Binder edits against a DUF309 domain-containing protein

The target is a DUF309 domain-containing protein from Acidobacteriota.

Target sequence: MNDSEFVRAVERCEFPKESFHHRDHIRLAWIYLRQCDRGEAERRMADTIRRFAAHHGVTDKYHETITLAWMRLVAHALAQAPDAALQDLVGRVPSLLDKNAIAEYYSDAVLQSDAAKSAWAEPDKRPLP

Starting minibinder sequence: SREEERRLRERLERKAEAFLRELEELEREVEGLEPEERVRRLRELYIDYQDRGFYLSPIEWEILQRVARRMKRVLRRAARR

Predicted complex (target, then binder):
């Protein structure tokens, strides 16, 4: 599935929920960040993922801080290699595929909070790059 | 419910235990490879173990953090010459 087909399938909620994993979130982030500035890419990601969650009846799983933190991590990695293909990006920065990587920046207390789930929360351990 | 959470925890604990056994086996299998290749092989297994969903419930996160602590030690060993 090429990038255009992938983005359309996710945005139209036609991508299979059971197949939509962390690596697919990272791919979507990479696509959006190539297409528009970080602010717009973050808005598109949040909007797309909220709609996807609502379509599949899992709206309560949405976590704004986790969603946007990963956008910042991908943006930072891409800034170091602006033209990187996705496989080169994740090869250079394998932590992009490690869900535990955000624990470097956020404590459990912040990540589990309702506040962080519903709105952006600043990291409480180490600043995001 | 409490019963659903207990069943989820038990299932996740079994998966984590199975992964850790596979990790120990792989660690032995790659012992003769170069450090960079050992790390790559072990990290691939770890990524495959956790590559489900994007958001994690508190129970899933707790177990992943415990596995990640073990994984850090394994990767440090694998990176040594």

All structures and effects on binding described here are computed predictions, not laboratory measurements.

Step 1 makes three edits to the starting binder, the first parent: F to M at position 54, Y to N at position 55 and L to G at position 64. The predicted hold on the target is much looser. In the binder's central loop, F54 lies against target H22, H25, I66, T67 and W70, of which methionine keeps only H25. N55 hydrogen-bonds to the target backbone but gives up the tyrosine's contacts with target I49, I66 and T67. On the binder's third helix, glycine loses most of the packing against target K99 and N100. Each edit removes packing, so none can be singled out, and the parent is kept.

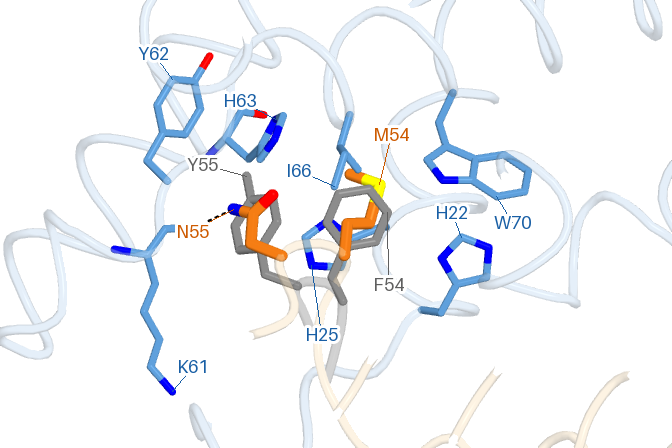
F to M at position 54 and Y to N at position 55 near target H22, H25, H63 and I66, with old side chains gray, new ones orange and target residues blue. Dashes in these pictures mark polar contacts in a single prediction; the text counts only contacts that most of the models share.

Step 2, F to L at position 54, is expected to leave binding about the same. Leucine still meets target H22, H25 and I66, though not T67 or W70, and binder D51 gains a hydrogen bond to target H21. A branched hydrophobic side chain apparently can stand in for the ring. With no advantage, the edit is not carried forward.

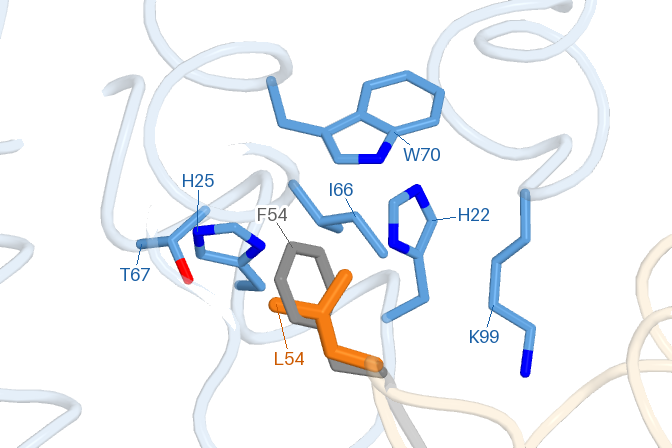
F to L at position 54, with target H22, H25, I66, T67 and W70.

Step 3 combines Y to E at position 46, Y to I at position 55 and Q to R at position 65. With these in place, modelled binding is much weaker than for the parent, which is retained. In the parent, Y46 on the second helix, Y55 in the loop and Q65 on the third helix hydrogen-bond to target D98, T67 and D108, respectively. The variant cannot be placed reliably, so its contacts are unknown. Glutamate may repel target D98, and isoleucine lacks the tyrosine's reach and hydroxyl.

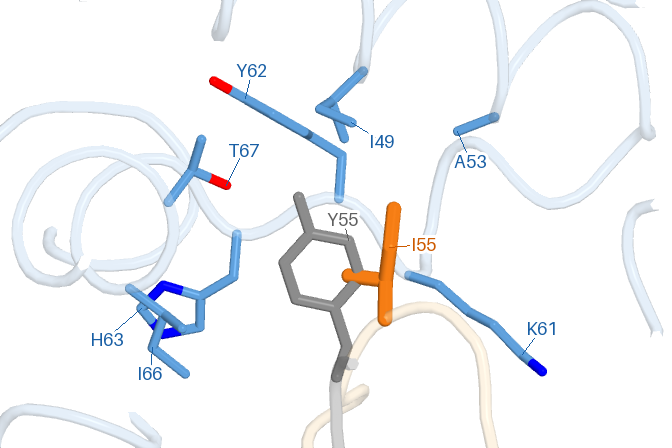
Y to I at position 55, with target I49, K61, Y62, H63, I66 and T67.

For step 4, F to Y at position 54, the computed effect on binding is strongly unfavorable. Tyrosine hydrogen-bonds to target H25 and touches F20, but leaves target H22, I66, T67 and W70. Since the only addition is a hydroxyl, the site probably cannot accommodate a polar tip where the phenylalanine ring sits. The parent keeps F54.

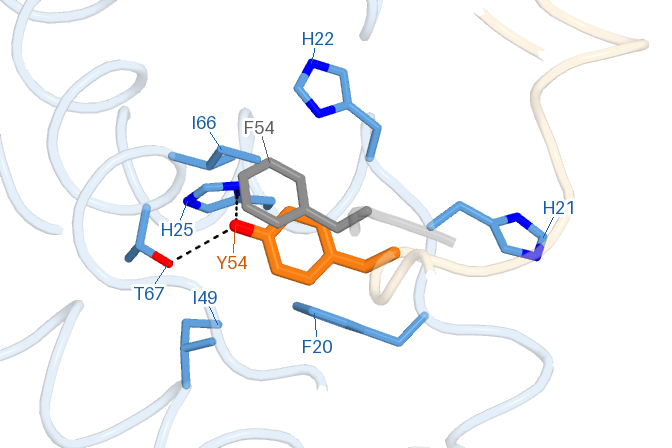
F to Y at position 54, with target F20, H22, H25, I66 and T67.

In step 5, I to L at position 47, D to H at position 51 and F to Y at position 54 are together predicted to disfavor binding strongly. The binder docks differently, with H51 against target R51 and Y54 against target R44 and D47. The parent's I47 packing against target L97 and D98 is gone, as is its D51 salt bridge to target R23. Step 4 suggests the tyrosine could be enough to cause the loss, although the other edits may contribute. None is kept.

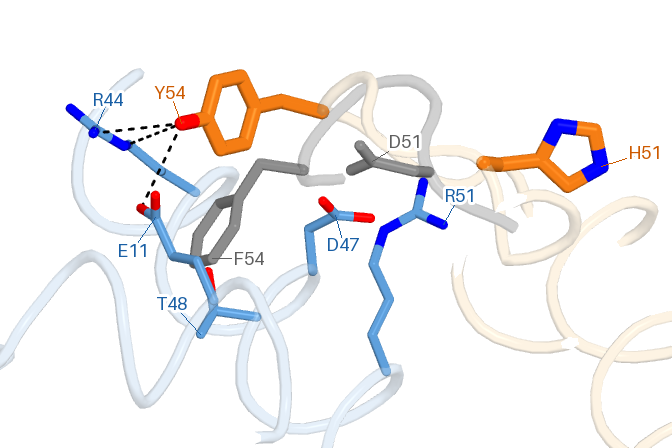
F to Y at position 54 and D to H at position 51, with the old binder laid onto the new pose near target R44, D47 and R51.

Step 6, A to G at position 68, amounts to a predicted loss for binding. The alanine methyl on the third helix rests against target N100, which glycine only grazes, and binder I47 also loses contact with target D98. The missing methyl and glycine's weaker preference for helices are both plausible causes. The parent keeps A68.

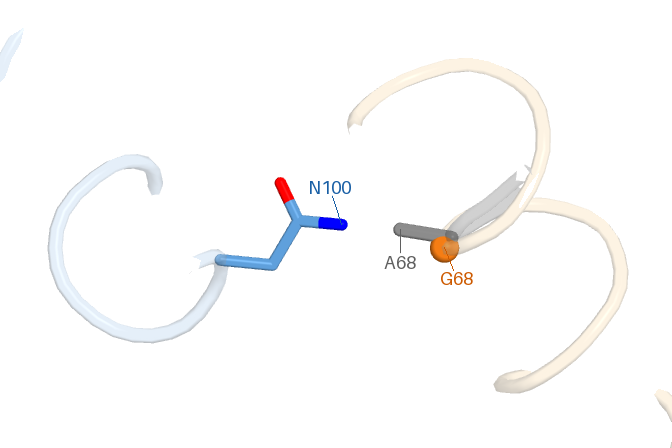
A to G at position 68, with target N100.

Step 7 introduces R to Y at position 43, D to Q at position 48 and Q to H at position 65. The modelled hold on the target is tighter. On the second helix, Y43 keeps the packing against target P94 and adds a hydrogen bond to its backbone, while Q48 gives up a salt bridge to target R23. On the third helix, H65 hydrogen-bonds to both target N100 and D108, where glutamine reaches only D108. Binder W61 meanwhile loses its contacts with target N100, A103 and D108. The new hydrogen bonds may outweigh these losses, but the step does not separate the edits. This variant becomes the parent.

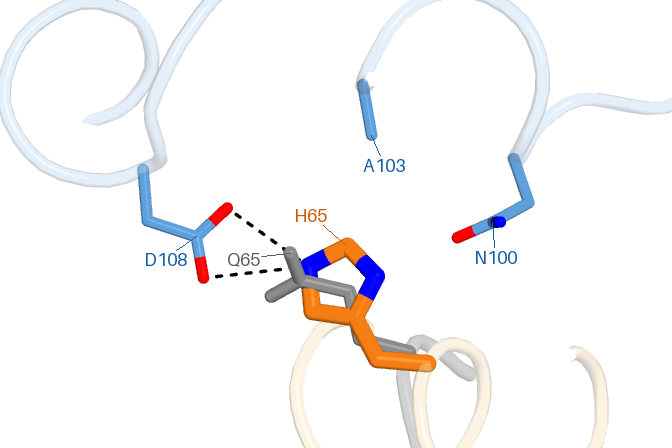
Q to H at position 65, with target N100, A103 and D108.

Step 8 adds R to E at position 52, L to A at position 56 and R to G at position 80, and is expected to make binding much weaker. In the central loop, E52 preserves a backbone hydrogen bond to target K99, but A56 no longer reaches that lysine. Binder F54 slides from target H22 and H25 toward target F52 and A53. Position 80, near the binder's end, has no lasting contact in either form. A disturbed loop is a likely explanation, and the edits are dropped.

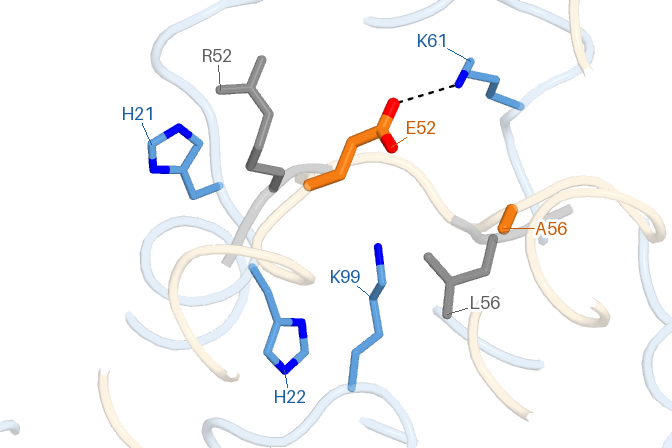
R to E at position 52 and L to A at position 56, with target H21, H22, K61 and K99.

In step 9, with D to E at position 51 in place, predicted binding is stronger than for the parent. The aspartate's salt bridge to target R23 disappears, and glutamate only brushes target H21, H22 and K99. Nearby, the backbone of binder G53 gains a hydrogen bond to target H21. The longer side chain may let the loop settle better, but its own contacts do not explain the gain. E51 is carried forward in the new parent.

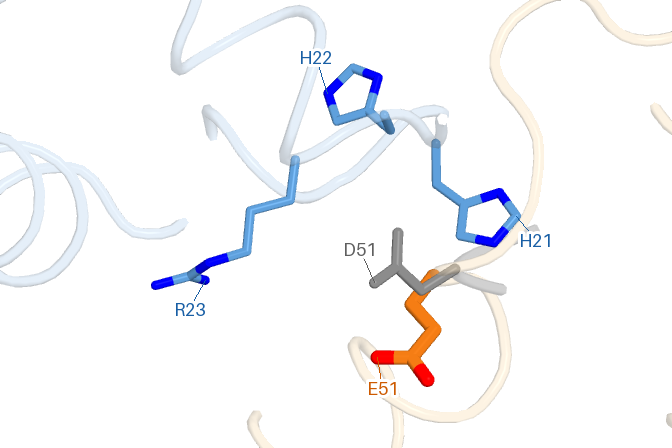
D to E at position 51, with target H21, H22 and R23.

Step 10 comprises G to K at position 53, L to Y at position 56 and A to D at position 68, and its computed effect on binding is strongly unfavorable. K53 loses the backbone hydrogen bonds that glycine makes to target H21 and H22, and Y56 meets target I66 instead of K99. D68 hydrogen-bonds to target N100 but brings a negative charge close to target D98. The binder shifts, and its Y46 and I47 lose contact with that aspartate. Both crowding in the loop and charge repulsion could contribute. The parent stands.

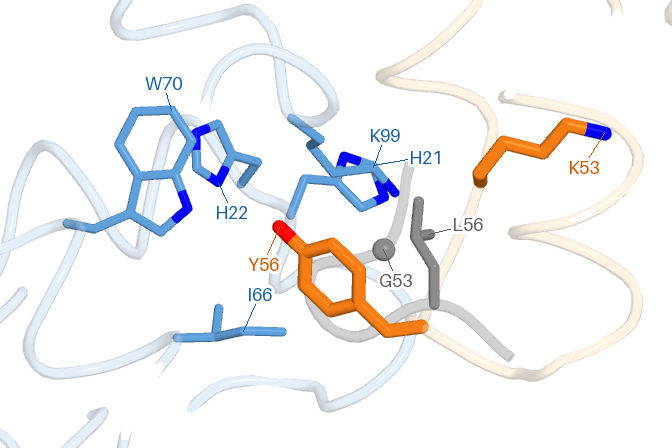
G to K at position 53 and L to Y at position 56, with target H21, H22, I66 and K99.

Step 11, F to S at position 54, is predicted to disfavor binding. Serine touches only target H21, abandoning the ring's contacts with target H22, H25, I66, T67 and W70. Binder G53 also loses its backbone bond to target H22. New contacts, including a salt bridge from binder R52 to target E18, apparently do not make up for the lost hydrophobic packing, and F54 stays.

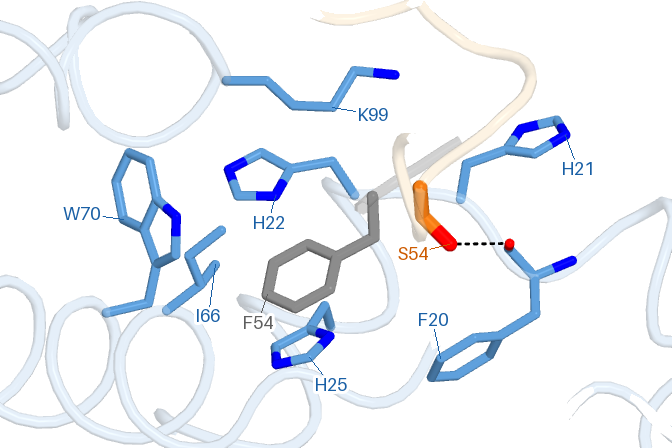
F to S at position 54, with target H21, H22, H25, I66 and W70.

Step 12, Y to R at position 43, is of little consequence for modelled binding. Both side chains lie against target P94, and the tyrosine's hydrogen bond from step 7 is already absent in this parent. This reversal suggests that the gain in step 7 owes more to position 48, position 65 or both. The parent retains Y43.

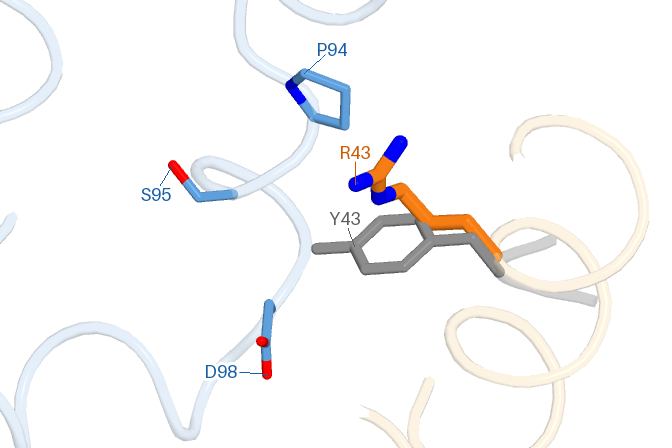
Y to R at position 43, with target P94, S95 and D98.

Step 13 is F to K at position 54. The predicted hold on the target is much looser. No dependable arrangement of the complex emerges, so the lysine's contacts cannot be described. In the parent's arrangement, it would bring a charge into the site lined by target H25, I66 and W70, where shedding its water is probably costly. The edit is discarded.

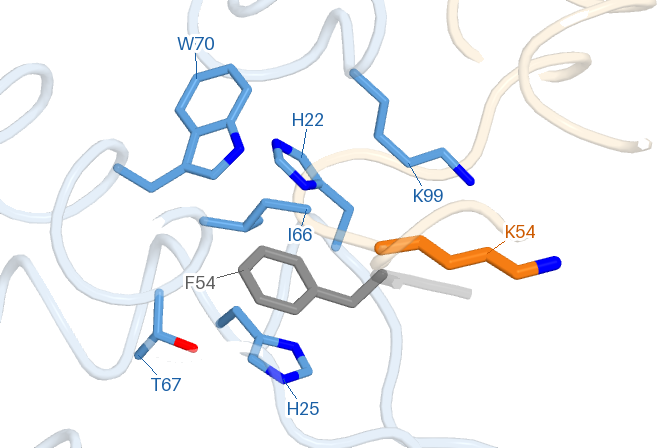
F to K at position 54, laid onto the parent's pose, with target H22, H25, I66 and W70.

Step 14, P to K at position 58, is expected to make no real difference to binding. Near the start of the third helix, lysine leans on target Q112 just as proline does. That contact seems to depend little on the side chain's shape or charge. The parent is unchanged.

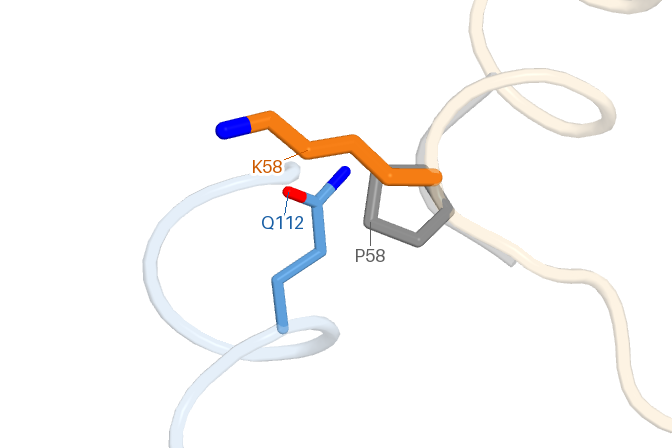
P to K at position 58, with target Q112.

Step 15 brings together E to K at position 51, L to M at position 64 and H to I at position 65. With these edits, computed binding is much weaker than for the parent, which is kept. The variant's placement is uncertain, so any explanation rests on the parent's contacts. Isoleucine cannot make the histidine's hydrogen bonds to target N100 and D108, and methionine may fit target K99 and N100 differently from leucine. K51 also reverses a charge near the positive target K99.

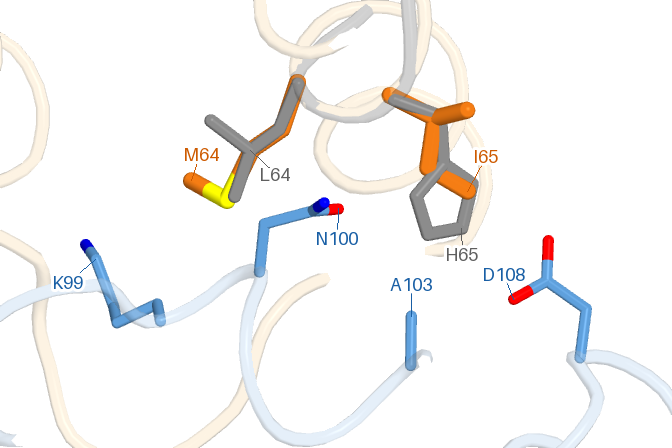
H to I at position 65 and L to M at position 64, laid onto the parent's pose, with target K99, N100 and D108.

For step 16, P to H at position 58, the predicted effect on binding is about neutral. Histidine keeps the packing against target Q112 and adds a hydrogen bond to it, while binder R52 gains one to the backbone of target E18. These bonds may merely replace bonds to water. As in step 14, the position appears tolerant, and P58 stays.

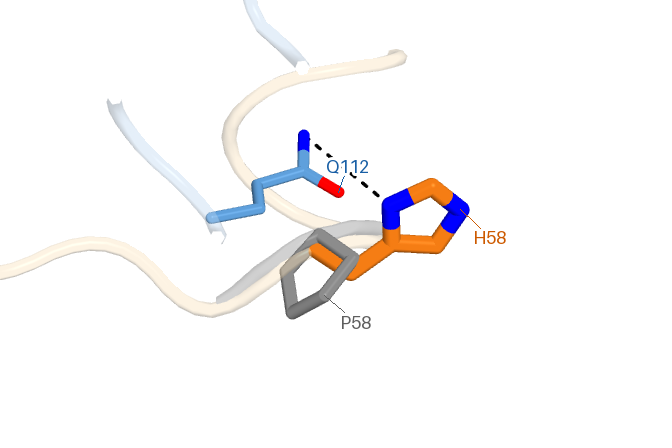
P to H at position 58, with target Q112.

In step 17, I to V at position 47, Q to E at position 50 and L to Q at position 56 are predicted to disfavor binding strongly. The variant finds no well-defined position on the target. In the parent, I47 contacts target L97 and D98, Q50 hydrogen-bonds to target D98 and K99, and L56 lies along target K99. Glutamate could turn a hydrogen bond into repulsion, while the other edits reduce hydrophobic surface. Their shares are unresolved, and none is retained.

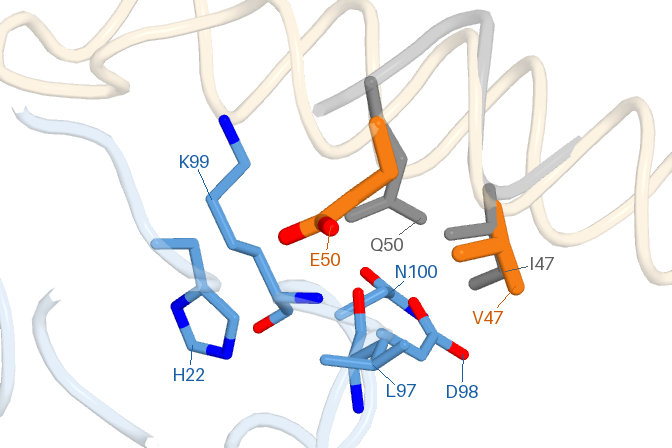
Q to E at position 50 and I to V at position 47, laid onto the parent's pose, with target L97, D98 and K99.

Step 18, with R to I at position 52, L to E at position 64 and H to Q at position 65, amounts to a large predicted loss for binding. Here too, the new contacts are uncertain. In the parent, R52 rests against target H21, L64 against target K99 and N100, and H65 bonds to target N100 and D108. A branched isoleucine may strain the loop, glutamate replaces a hydrophobic contact with a charge, and glutamine undoes an edit from step 7. Any of these could matter, and the parent is kept.

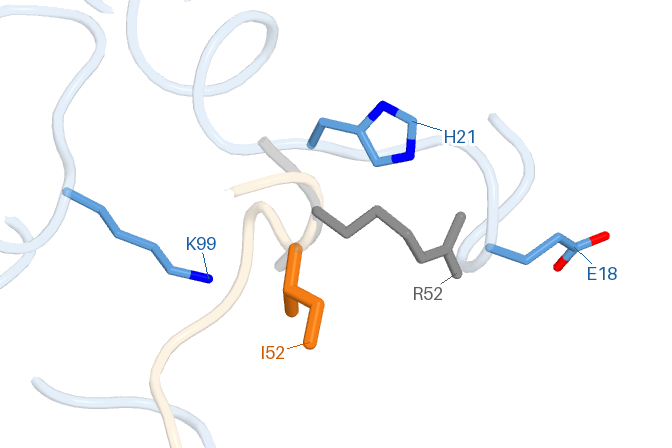
R to I at position 52, with target E18, H21 and K99.

The best design overall is the one from step 9. It carries R to Y at position 43, D to Q at position 48, D to E at position 51 and Q to H at position 65. Its predicted binding is much stronger than that of the starting binder, and its interface is modelled with confidence.

Final sequence: SREEERRLRERLERKAEAFLRELEELEREVEGLEPEERVRRLYELYIQYQERGFYLSPIEWEILHRVARRMKRVLRRAARR

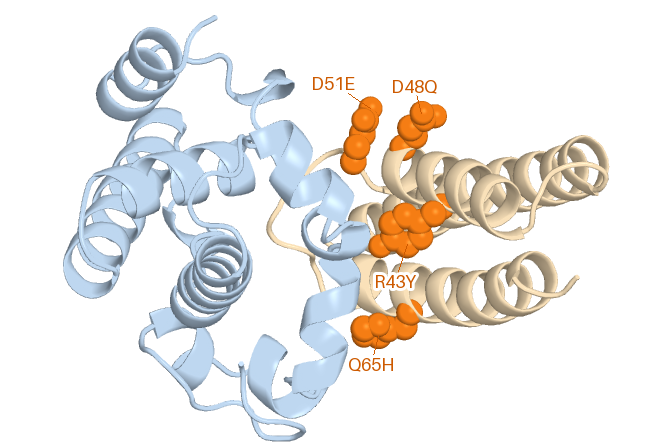
The whole final complex, with the target pale blue, the binder pale orange and side chains that differ from the start as orange spheres.

The predictions favor a binder whose central loop places a sizeable hydrophobic side chain at position 54, against target H22, H25 and I66. Phenylalanine and leucine serve about equally, whereas tyrosine, serine and lysine are each disfavored. Glutamate is preferred to aspartate at binder position 51, and alanine to glycine at position 68. Binder positions 43 and 58 tolerate the alternatives tried.

Other preferences are less certain because they come from combined edits. In the binder's loop, the predictions favor keeping the small G53 beside target H21 and H22, the aromatic Y55 against target I49, I66 and T67, and the hydrophobic L56 along target K99. On the helices, they favor hydrophobic I47 and L64 along target L97 to N100, with hydrogen-bonding Y46 and Q50 facing target D98 and H65 facing target N100 and D108. They argue against acidic side chains near target D98 and against edits that strip packing from the loop, even when a new hydrogen bond or salt bridge forms in exchange.